# Side-chain requirements of a minibinder against a Methanomicrobium hydrolase

The target was L-2-amino-thiazoline-4-carboxylic acid hydrolase from Methanomicrobium, possibly represented here by a single domain. Its binding site was a largely helical surface on which aromatic and aliphatic side chains lay among charged ones.

Target sequence: MQDFDEKKKAEIRWNIAADFANYMPVVFDEEFRKISAGRCDAKIKEAESKIFSEAAKREKKYALSLNMPVDTAYDVAKTHEFLSSAIFGSEMKLEITKERNDSARITVKSCPLLKTSLERGTDIRITAESCSVYSKTAVKSLNPKYVLVQQKSMCNMDGECELLVIKK

Starting 86-residue minibinder: MDPDEILDKLAKVMEKVFDQFKEALKDIPKGNKKAVKKFIEELKKLKEKMKKVEEKNEKNVELQIKLDTFIDFLEYLILILEAFLE

In silico complex, binder last:
Amino acid sequence: MQDFDEKKKAEIRWNIAADFANYMPVVFDEEFRKISAGRCDAKIKEAESKIFSEAAKREKKYALSLNMPVDTAYDVAKTHEFLSSAIFGSEMKLEITKERNDSARITVKSCPLLKTSLERGTDIRITAESCSVYSKTAVKSLNPKYVLVQQKSMCNMDGECELLVIKK
Amino acid sequence: MDPDEILDKLAKVMEKVFDQFKEALKDIPKGNKKAVKKFIEELKKLKEKMKKVEEKNEKNVELQIKLDTFIDFLEYLILILEAFLE
Repeated sequence: MQDFDEKKKAEIRWNIAADFANYMPVVFDEEFRKISAGRCDAKIKEAESKIFSEAAKREKKYALSLNMPVDTAYDVAKTHEFLSSAIFGSEMKLEITKERNDSARITVKSCPLLKTSLERGTDIRITAESCSVYSKTAVKSLNPKYVLVQQKSMCNMDGECELLVIKK
Repeated sequence: MDPDEILDKLAKVMEKVFDQFKEALKDIPKGNKKAVKKFIEELKKLKEKMKKVEEKNEKNVELQIKLDTFIDFLEYLILILEAFLE
């Protein structure tokens, strides 16, 4: 069993390493703040925001390269679902519902970021902030005619996350 | 190089860099700024090498996503270490 895990294919090994790297800001934020004794909190937060923002902005680059649709709210939501899964792993699944007035609803009932925060005992508020930075930036980058609005959040004690992609 | 070989090397290098980062964090309380600055320069050089790999593989979007992830990882570490030196 353990030999089997240690000899996983390159893709499996990468997914493990990438999960670690992608979640590092939310997993280690509290540790970094403790190491600096609070002296660097603003710069740590700025670094985290920059990294999630830059990753989110690249969704436009990938969408163009893959010729993915971004013309409607539903298109933006679906493209975001695919690209975020490719970036953060397949366990981050978003259910997309087309709604009236060129809008789309994203429903999340299982979030690997929240699961990781709970397992490691880290501050869920950092996870919520990072998720907000990423998702809002990604939608705006894919098509600046739309914005993402958070209506429910599992990180804020709701039973699921609900997000709306709507016209600006 | 074979995309699977690139991917496997990226995963191994990422793990090694993180282990080195954890050791660098121990040098912060000791006041060993010289060691931390040296590690930052090593990370910057590695980041530039990865950008060159990205340029050579611009047609492979899946590999681009993974290379961008690694570059973001390196940049995040650099930003954190630089903040600790101030």

The binder met this surface mainly through its first and third helices. Nothing was tested in the laboratory, and all structures and effects on binding were computed. Each mutant was made from, and compared with, the best design so far. Substitutions always refer to the binder.

## 1. Mutant L10->V/K12->H

With L10->V/K12->H, predicted affinity was similar to that of the starting design, which was retained. In the first helix, L10 had rested against target W14 and K12 had grazed target R13, whereas neither replacement made a steady contact. Both contacts therefore appeared dispensable.

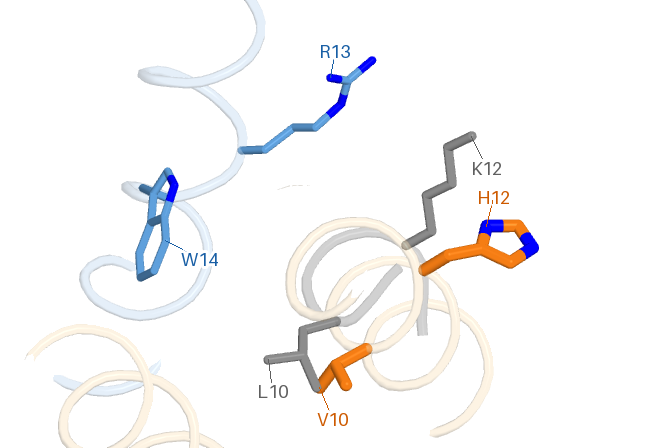
L10->V/K12->H near target R13 and W14, with old side chains in gray, new ones in orange and target residues in blue. The close-ups each come from a single predicted structure, whose polar contacts are dashed; the text goes by what most predictions agree on, which may be fewer bonds.

## 2. Mutant K66->Y/E86->W

K66->Y/E86->W gave a predicted loss of affinity and was not kept. K66, in the third helix, had formed a salt bridge with target E11 and touched W14; tyrosine met target R13 and A17 instead. At the binder's C-terminus, tryptophan lost E86's salt bridge to target K43 and its backbone hydrogen bond to R39. The pose shifted, and the removal of either charge may have contributed.

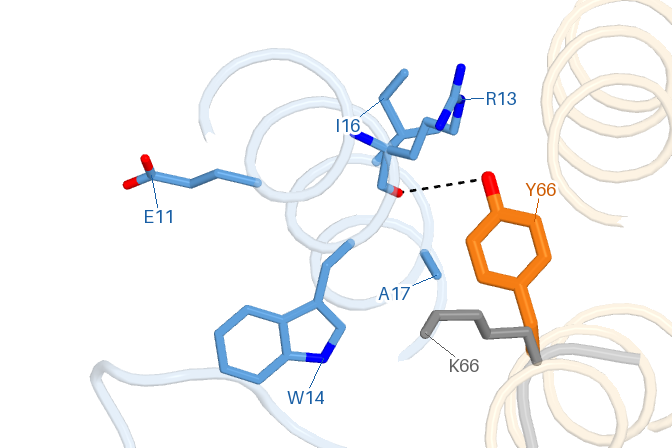
K66->Y with target E11, R13, W14 and A17.

## 3. Mutant F84->Y/E86->N

After F84->Y/E86->N, modelled affinity worsened greatly, and the mutant was discarded. F84, at the end of the third helix, had nestled among target F32, I35, S36 and C40. Tyrosine lost I35 and C40, perhaps because its hydroxyl suited this mostly nonpolar pocket poorly. N86 also left the interface, so the cost could not be assigned to one position.

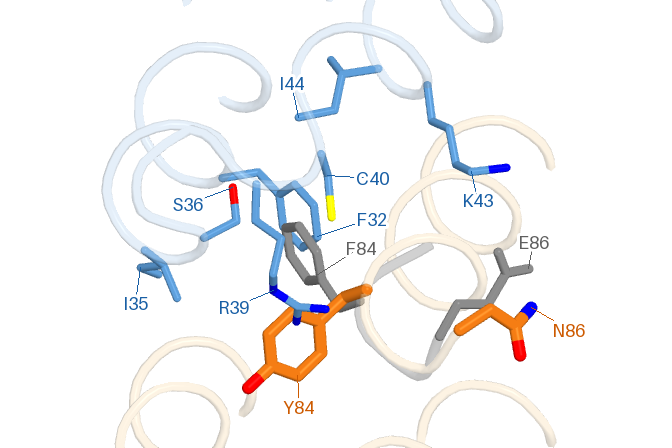
F84->Y/E86->N with target F32, I35, R39, C40 and K43.

## 4. Mutant I65->F/L79->S

Introducing I65->F/L79->S was predicted to loosen the binder's grip severely, and it was set aside. On the third helix, I65 had lain against target Y62 and I87, and L79 against target A47. The mutant could not be placed reliably, leaving no new contacts to interpret. Crowding by the ring and lost hydrophobic burial at the serine were both plausible.

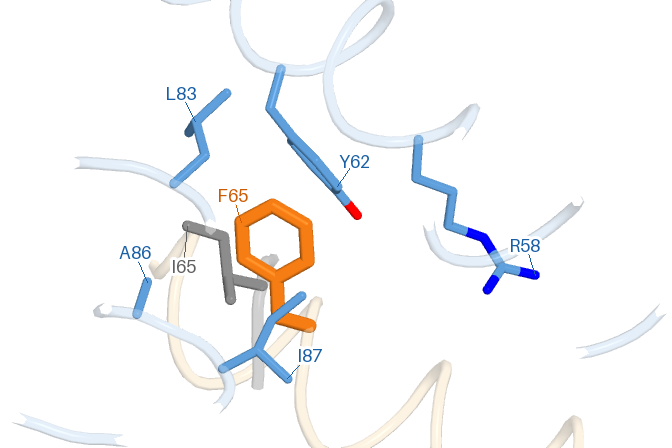
I65->F with target Y62, A86 and I87.

## 5. Mutant L25->H/E86->D

L25->H/E86->D was expected to impair binding and was not adopted. L25, in the first helix, had spanned target F32 and I35, but the more polar histidine reached only I35. Aspartate preserved the charge at position 86 without a steady contact, suggesting that glutamate's extra length mattered for reaching target K43.

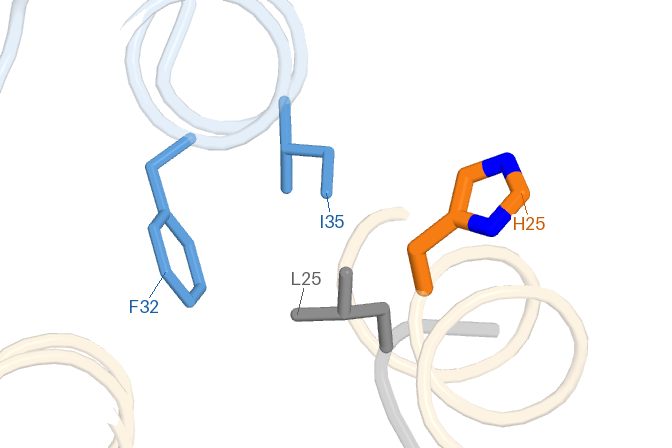
L25->H with target F32 and I35.

## 6. Mutant K66->R/I80->L

For K66->R/I80->L, computed affinity was lower, so the starting design stood. Arginine remained against target W14 and added A17, but lost the salt bridge to E11 despite its positive charge. L80 kept isoleucine's partners, target F32 and I44. The pose shifted, indicating that even conservative substitutions could disturb the fit.

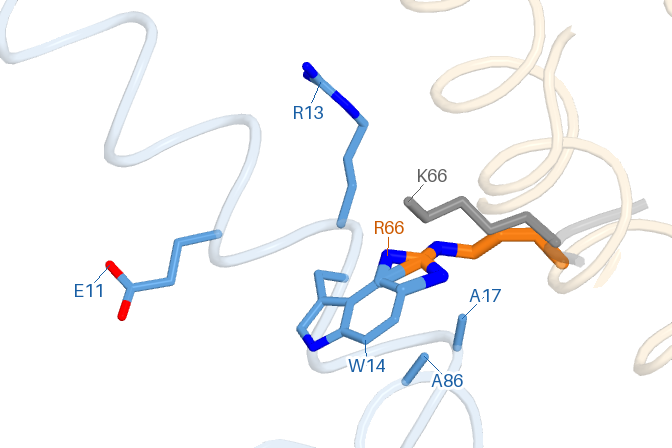
K66->R with target E11, W14 and A17.

## 7. Mutant L25->F/I65->L

L25->F/I65->L brought a predicted loss of affinity and was dropped. F25 still touched target F32 and I35, and L65 still touched target Y62 and I87, so the local contacts did not explain the result. The pose moved, however, and binder L7 and L10 parted from target W14.

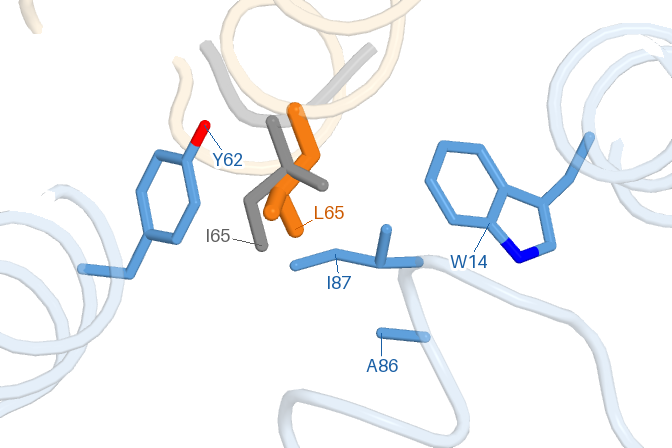
I65->L with target Y62 and I87.

## 8. Mutant L77->Y/E86->F

Following L77->Y/E86->F, modelled affinity fell sharply, and the pair was rejected. In the third helix, position 77 exchanged target M24 for F28, while phenylalanine at 86 lost the polar links to target R39 and K43. Every replacement of E86 had now detached that residue, though always alongside another substitution.

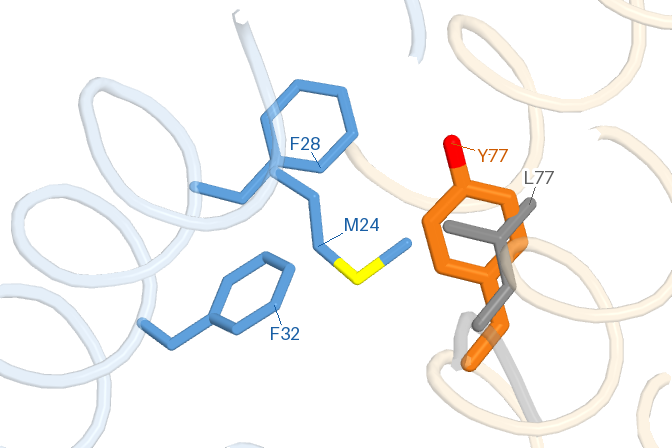
L77->Y with target M24, F28 and F32.

## 9. Mutant F18->I/I80->S

Making F18->I/I80->S weakened the predicted hold on the target, and neither was kept. The ring of F18, in the first helix, had covered target F20, M24 and F28; isoleucine reached only F20. Serine at 80 retained target F32 but lost I44. Both changes reduced the hydrophobic surface in contact, a likely cause of the decline.

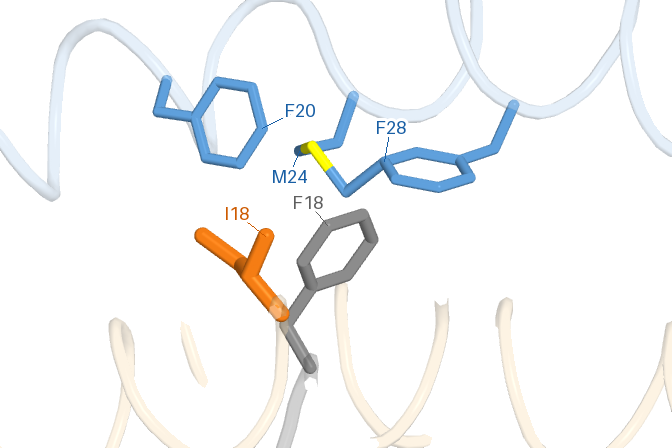
F18->I with target F20, M24 and F28.

## 10. Mutant F73->Q/Y76->L

F73->Q/Y76->L was expected to improve binding and became the best design so far. In the middle of the third helix, F73 had touched target A21 and M24, whereas glutamine lay along F20, M24 and P25. Leucine at 76 kept tyrosine's contacts with target P25, A47, E48 and I51, and traded M24 and F32 for F28. Binder F18 gained target V27, and binder F21 gained F28. Removing the bulky rings may have let the helices settle more closely, although neither substitution was tested alone.

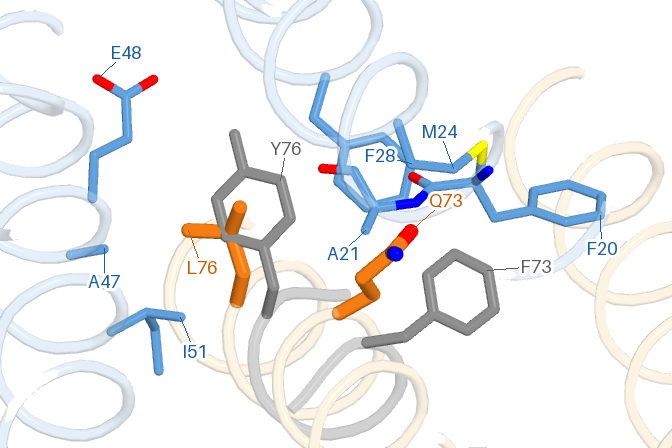
F73->Q/Y76->L with target F20, M24, F28, A47 and I51.

## 11. Mutant L7->V/D68->L

With L7->V/D68->L, predicted affinity was much lower than for mutant 10, which remained in place. V7, early in the first helix, preserved the contact with target W14. D68, in the third helix, had formed salt bridges with target R58 and K61 and a hydrogen bond with Y62. Leucine still touched R58 and Y62 but could make none of these bonds, so the missing carboxylate was the likelier cause.

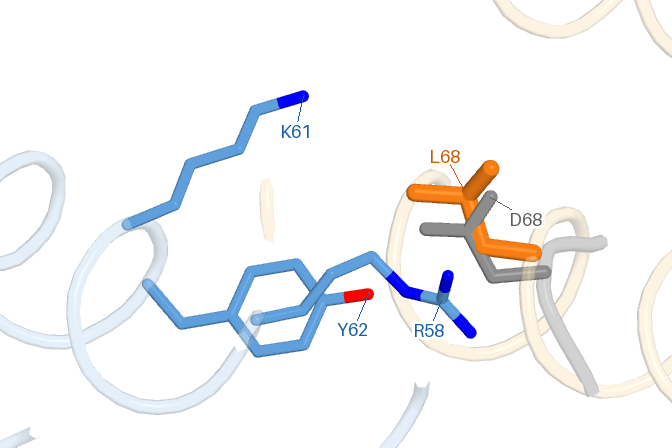
D68->L with target R58, K61 and Y62.

## 12. Mutant L7->N/M14->L

L7->N/M14->L produced a computed loss of affinity and was abandoned. Asparagine at 7 left target W14 for R13, while leucine at 14 maintained methionine's contact with target F20. This suggested that the tryptophan was better served by a nonpolar neighbour at position 7.

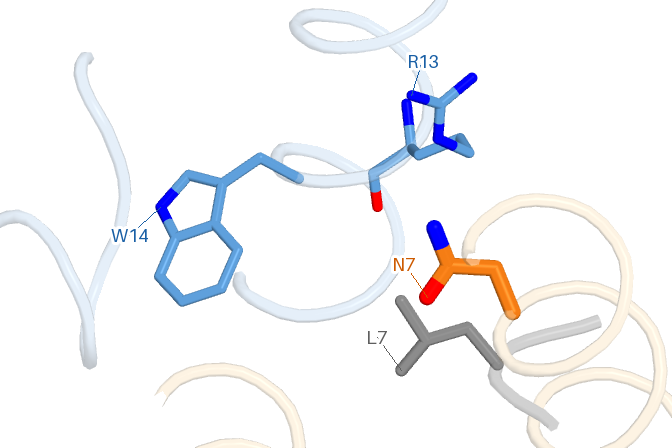
L7->N with target R13 and W14.

## 13. Mutant Q73->F/I80->S

After Q73->F/I80->S, modelled affinity worsened markedly, and mutant 10 was retained. The restored phenylalanine touched only target M24, giving up F20 and P25. Serine at 80 met target F28 and F32 but again lost I44. The decline exceeded that of mutant 9, which also carried S80; this was consistent with a benefit from Q73, though the backgrounds and accompanying substitutions differed.

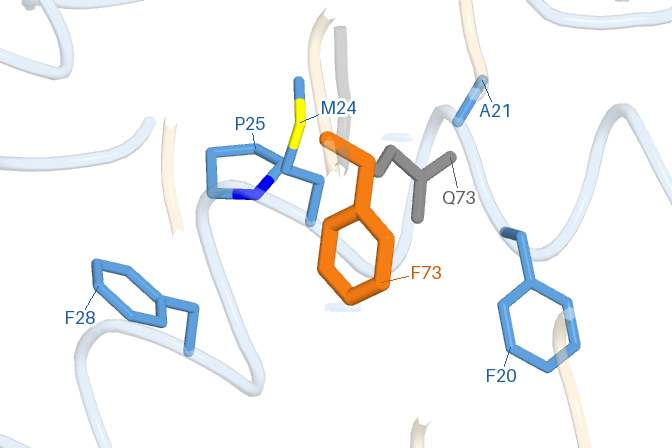
Q73->F with target F20, M24 and P25.

## 14. Mutant A11->V/A83->I

Adding A11->V/A83->I tightened the predicted grip, and this mutant became the best design so far. Position 11 stayed peripheral, brushing target A17 and F20 rather than I16. Near the end of the third helix, A83 had touched only target K43, whereas isoleucine also reached C40 and I44. Filling this nonpolar space was the more evident explanation, but V11 could have contributed, and binder D4 also gained a salt bridge with target R13.

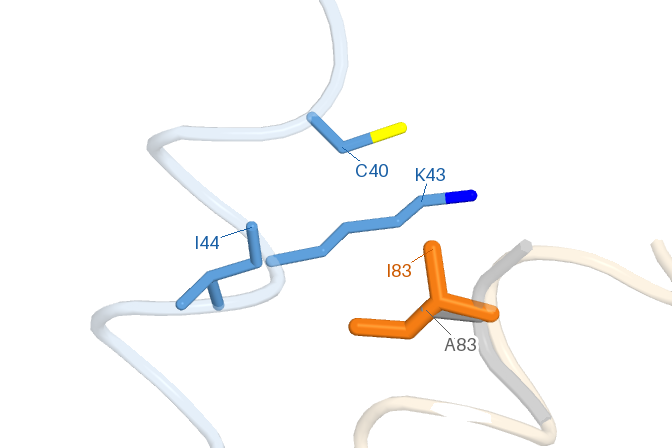
A83->I with target C40, K43 and I44.

## 15. Mutant I28->K/I65->V

I28->K/I65->V was expected to impair binding severely and was discarded. I28, in the first helix, had leaned on target F32 and I35, while lysine made no steady contact. The shorter V65 kept target Y62 and I87 but lost A86. Both substitutions thus withdrew nonpolar contact, from opposite ends of the interface.

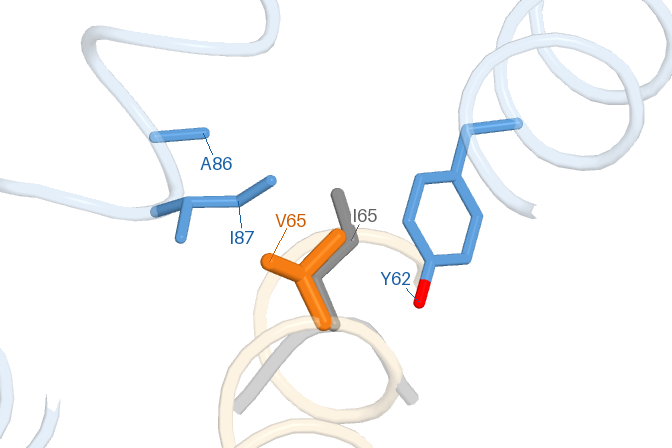
I65->V with target Y62, A86 and I87.

## 16. Mutant K66->M/T69->R

For K66->M/T69->R, computed affinity was similar to that of mutant 14, which was kept. K66 by now touched only target W14, and methionine added A17 and A18. Arginine at 69 left threonine's partner, target W14, to lie against A21, I87 and F88, hydrogen bonding to N22 and the backbones of A21 and I87. Binder F70 meanwhile lost target W14, F20 and M24, possibly offsetting these additions.

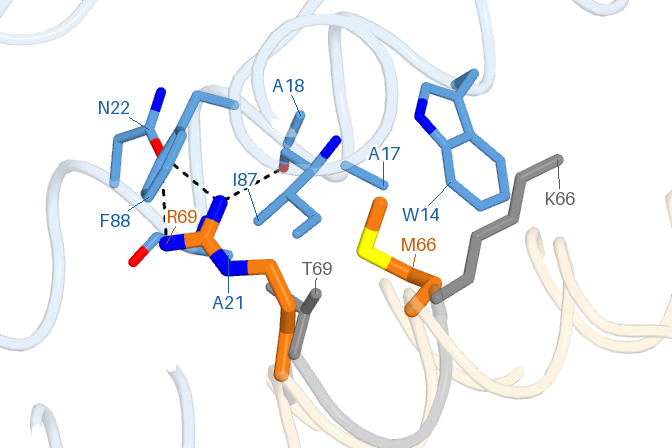
K66->M/T69->R with target W14, A17, A21, N22, I87 and F88.

## 17. Mutant E15->M/T69->R

E15->M/T69->R left predicted affinity about level and was not carried forward. Methionine in the first helix touched target F20, as glutamate had. R69 formed the same hydrogen bonds as in mutant 16, this time retaining target W14. The contacts did not explain the lack of gain, although the cost of burying a charged group might have cancelled the new bonds.

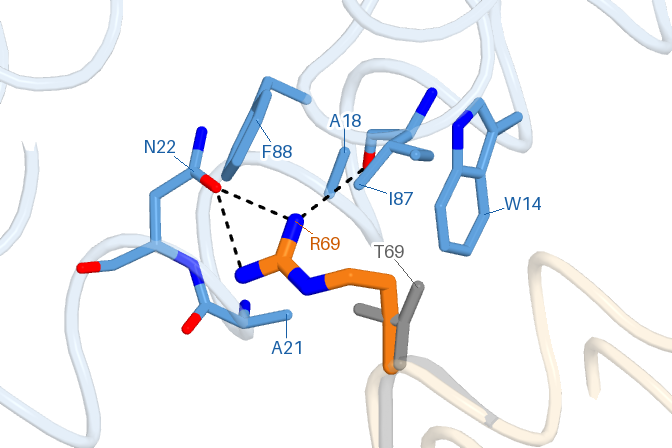
T69->R with target W14, A21, N22, I87 and F88.

## 18. Mutant I80->A/F84->Y

With I80->A/F84->Y, modelled affinity worsened greatly, and the pair was rejected. Alanine retained target F32 but fell short of I44. Tyrosine kept only target I35, losing F32, S36 and C40. The result echoed the earlier mutants carrying either a small residue at 80 or tyrosine at 84.

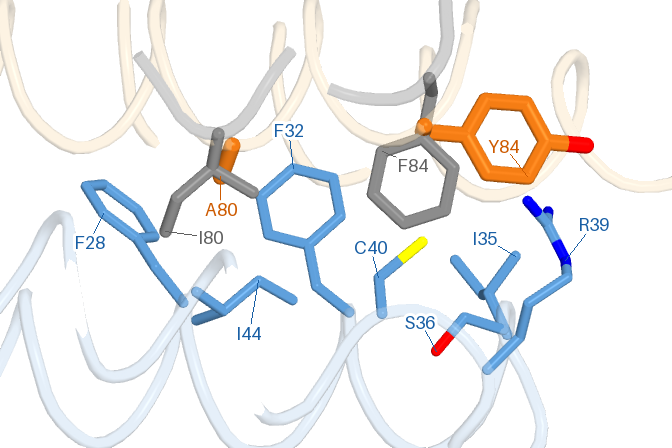
I80->A/F84->Y with target F32, I35, S36, C40 and I44.

## The final design and the preferences of the target

The best design overall was mutant 14, carrying A11->V/F73->Q/Y76->L/A83->I. It was predicted to bind far better than the starting design, with a confidently modelled interface.

Final sequence: MDPDEILDKLVKVMEKVFDQFKEALKDIPKGNKKAVKKFIEELKKLKEKMKKVEEKNEKNVELQIKLDTFIDQLELLILILEIFLE

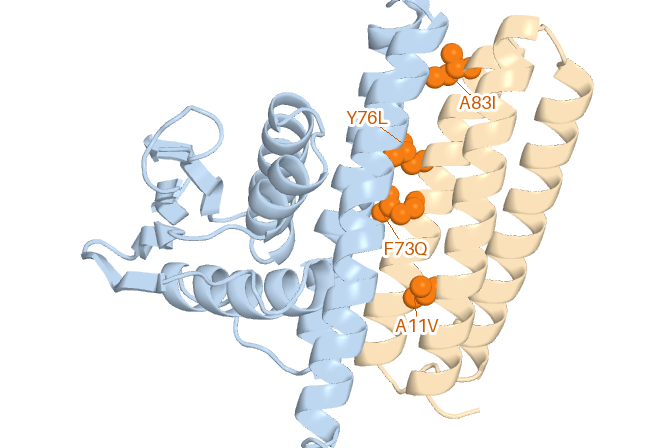
The final complex, with the target in pale blue, the binder in pale orange and side chains that differ from the start as orange spheres.

Because substitutions came in pairs, preferences at single positions remained inferences. The predictions favored broad hydrophobic cover of the target surface from F20 to I44, supplied by phenylalanine at binder positions 18, 21 and 84 and aliphatic residues at 25, 28, 80 and 83. Near target M24 and P25, they favored Q73 and L76 together over the original aromatic pair. Elsewhere they favored I65 against target Y62 and I87, and L7 against target W14. The preferred acidic residues were D68, facing target R58 and Y62, and probably E86, facing target K43.

The predictions argued against shrinking position 80, adding a hydroxyl at 84, removing the carboxylate at 68, or placing polar residues at 7, 25 or 28. Positions 10, 12, 15 and 69 appeared tolerant of the changes tried, and additional hydrogen bonds from position 69 brought no predicted advantage.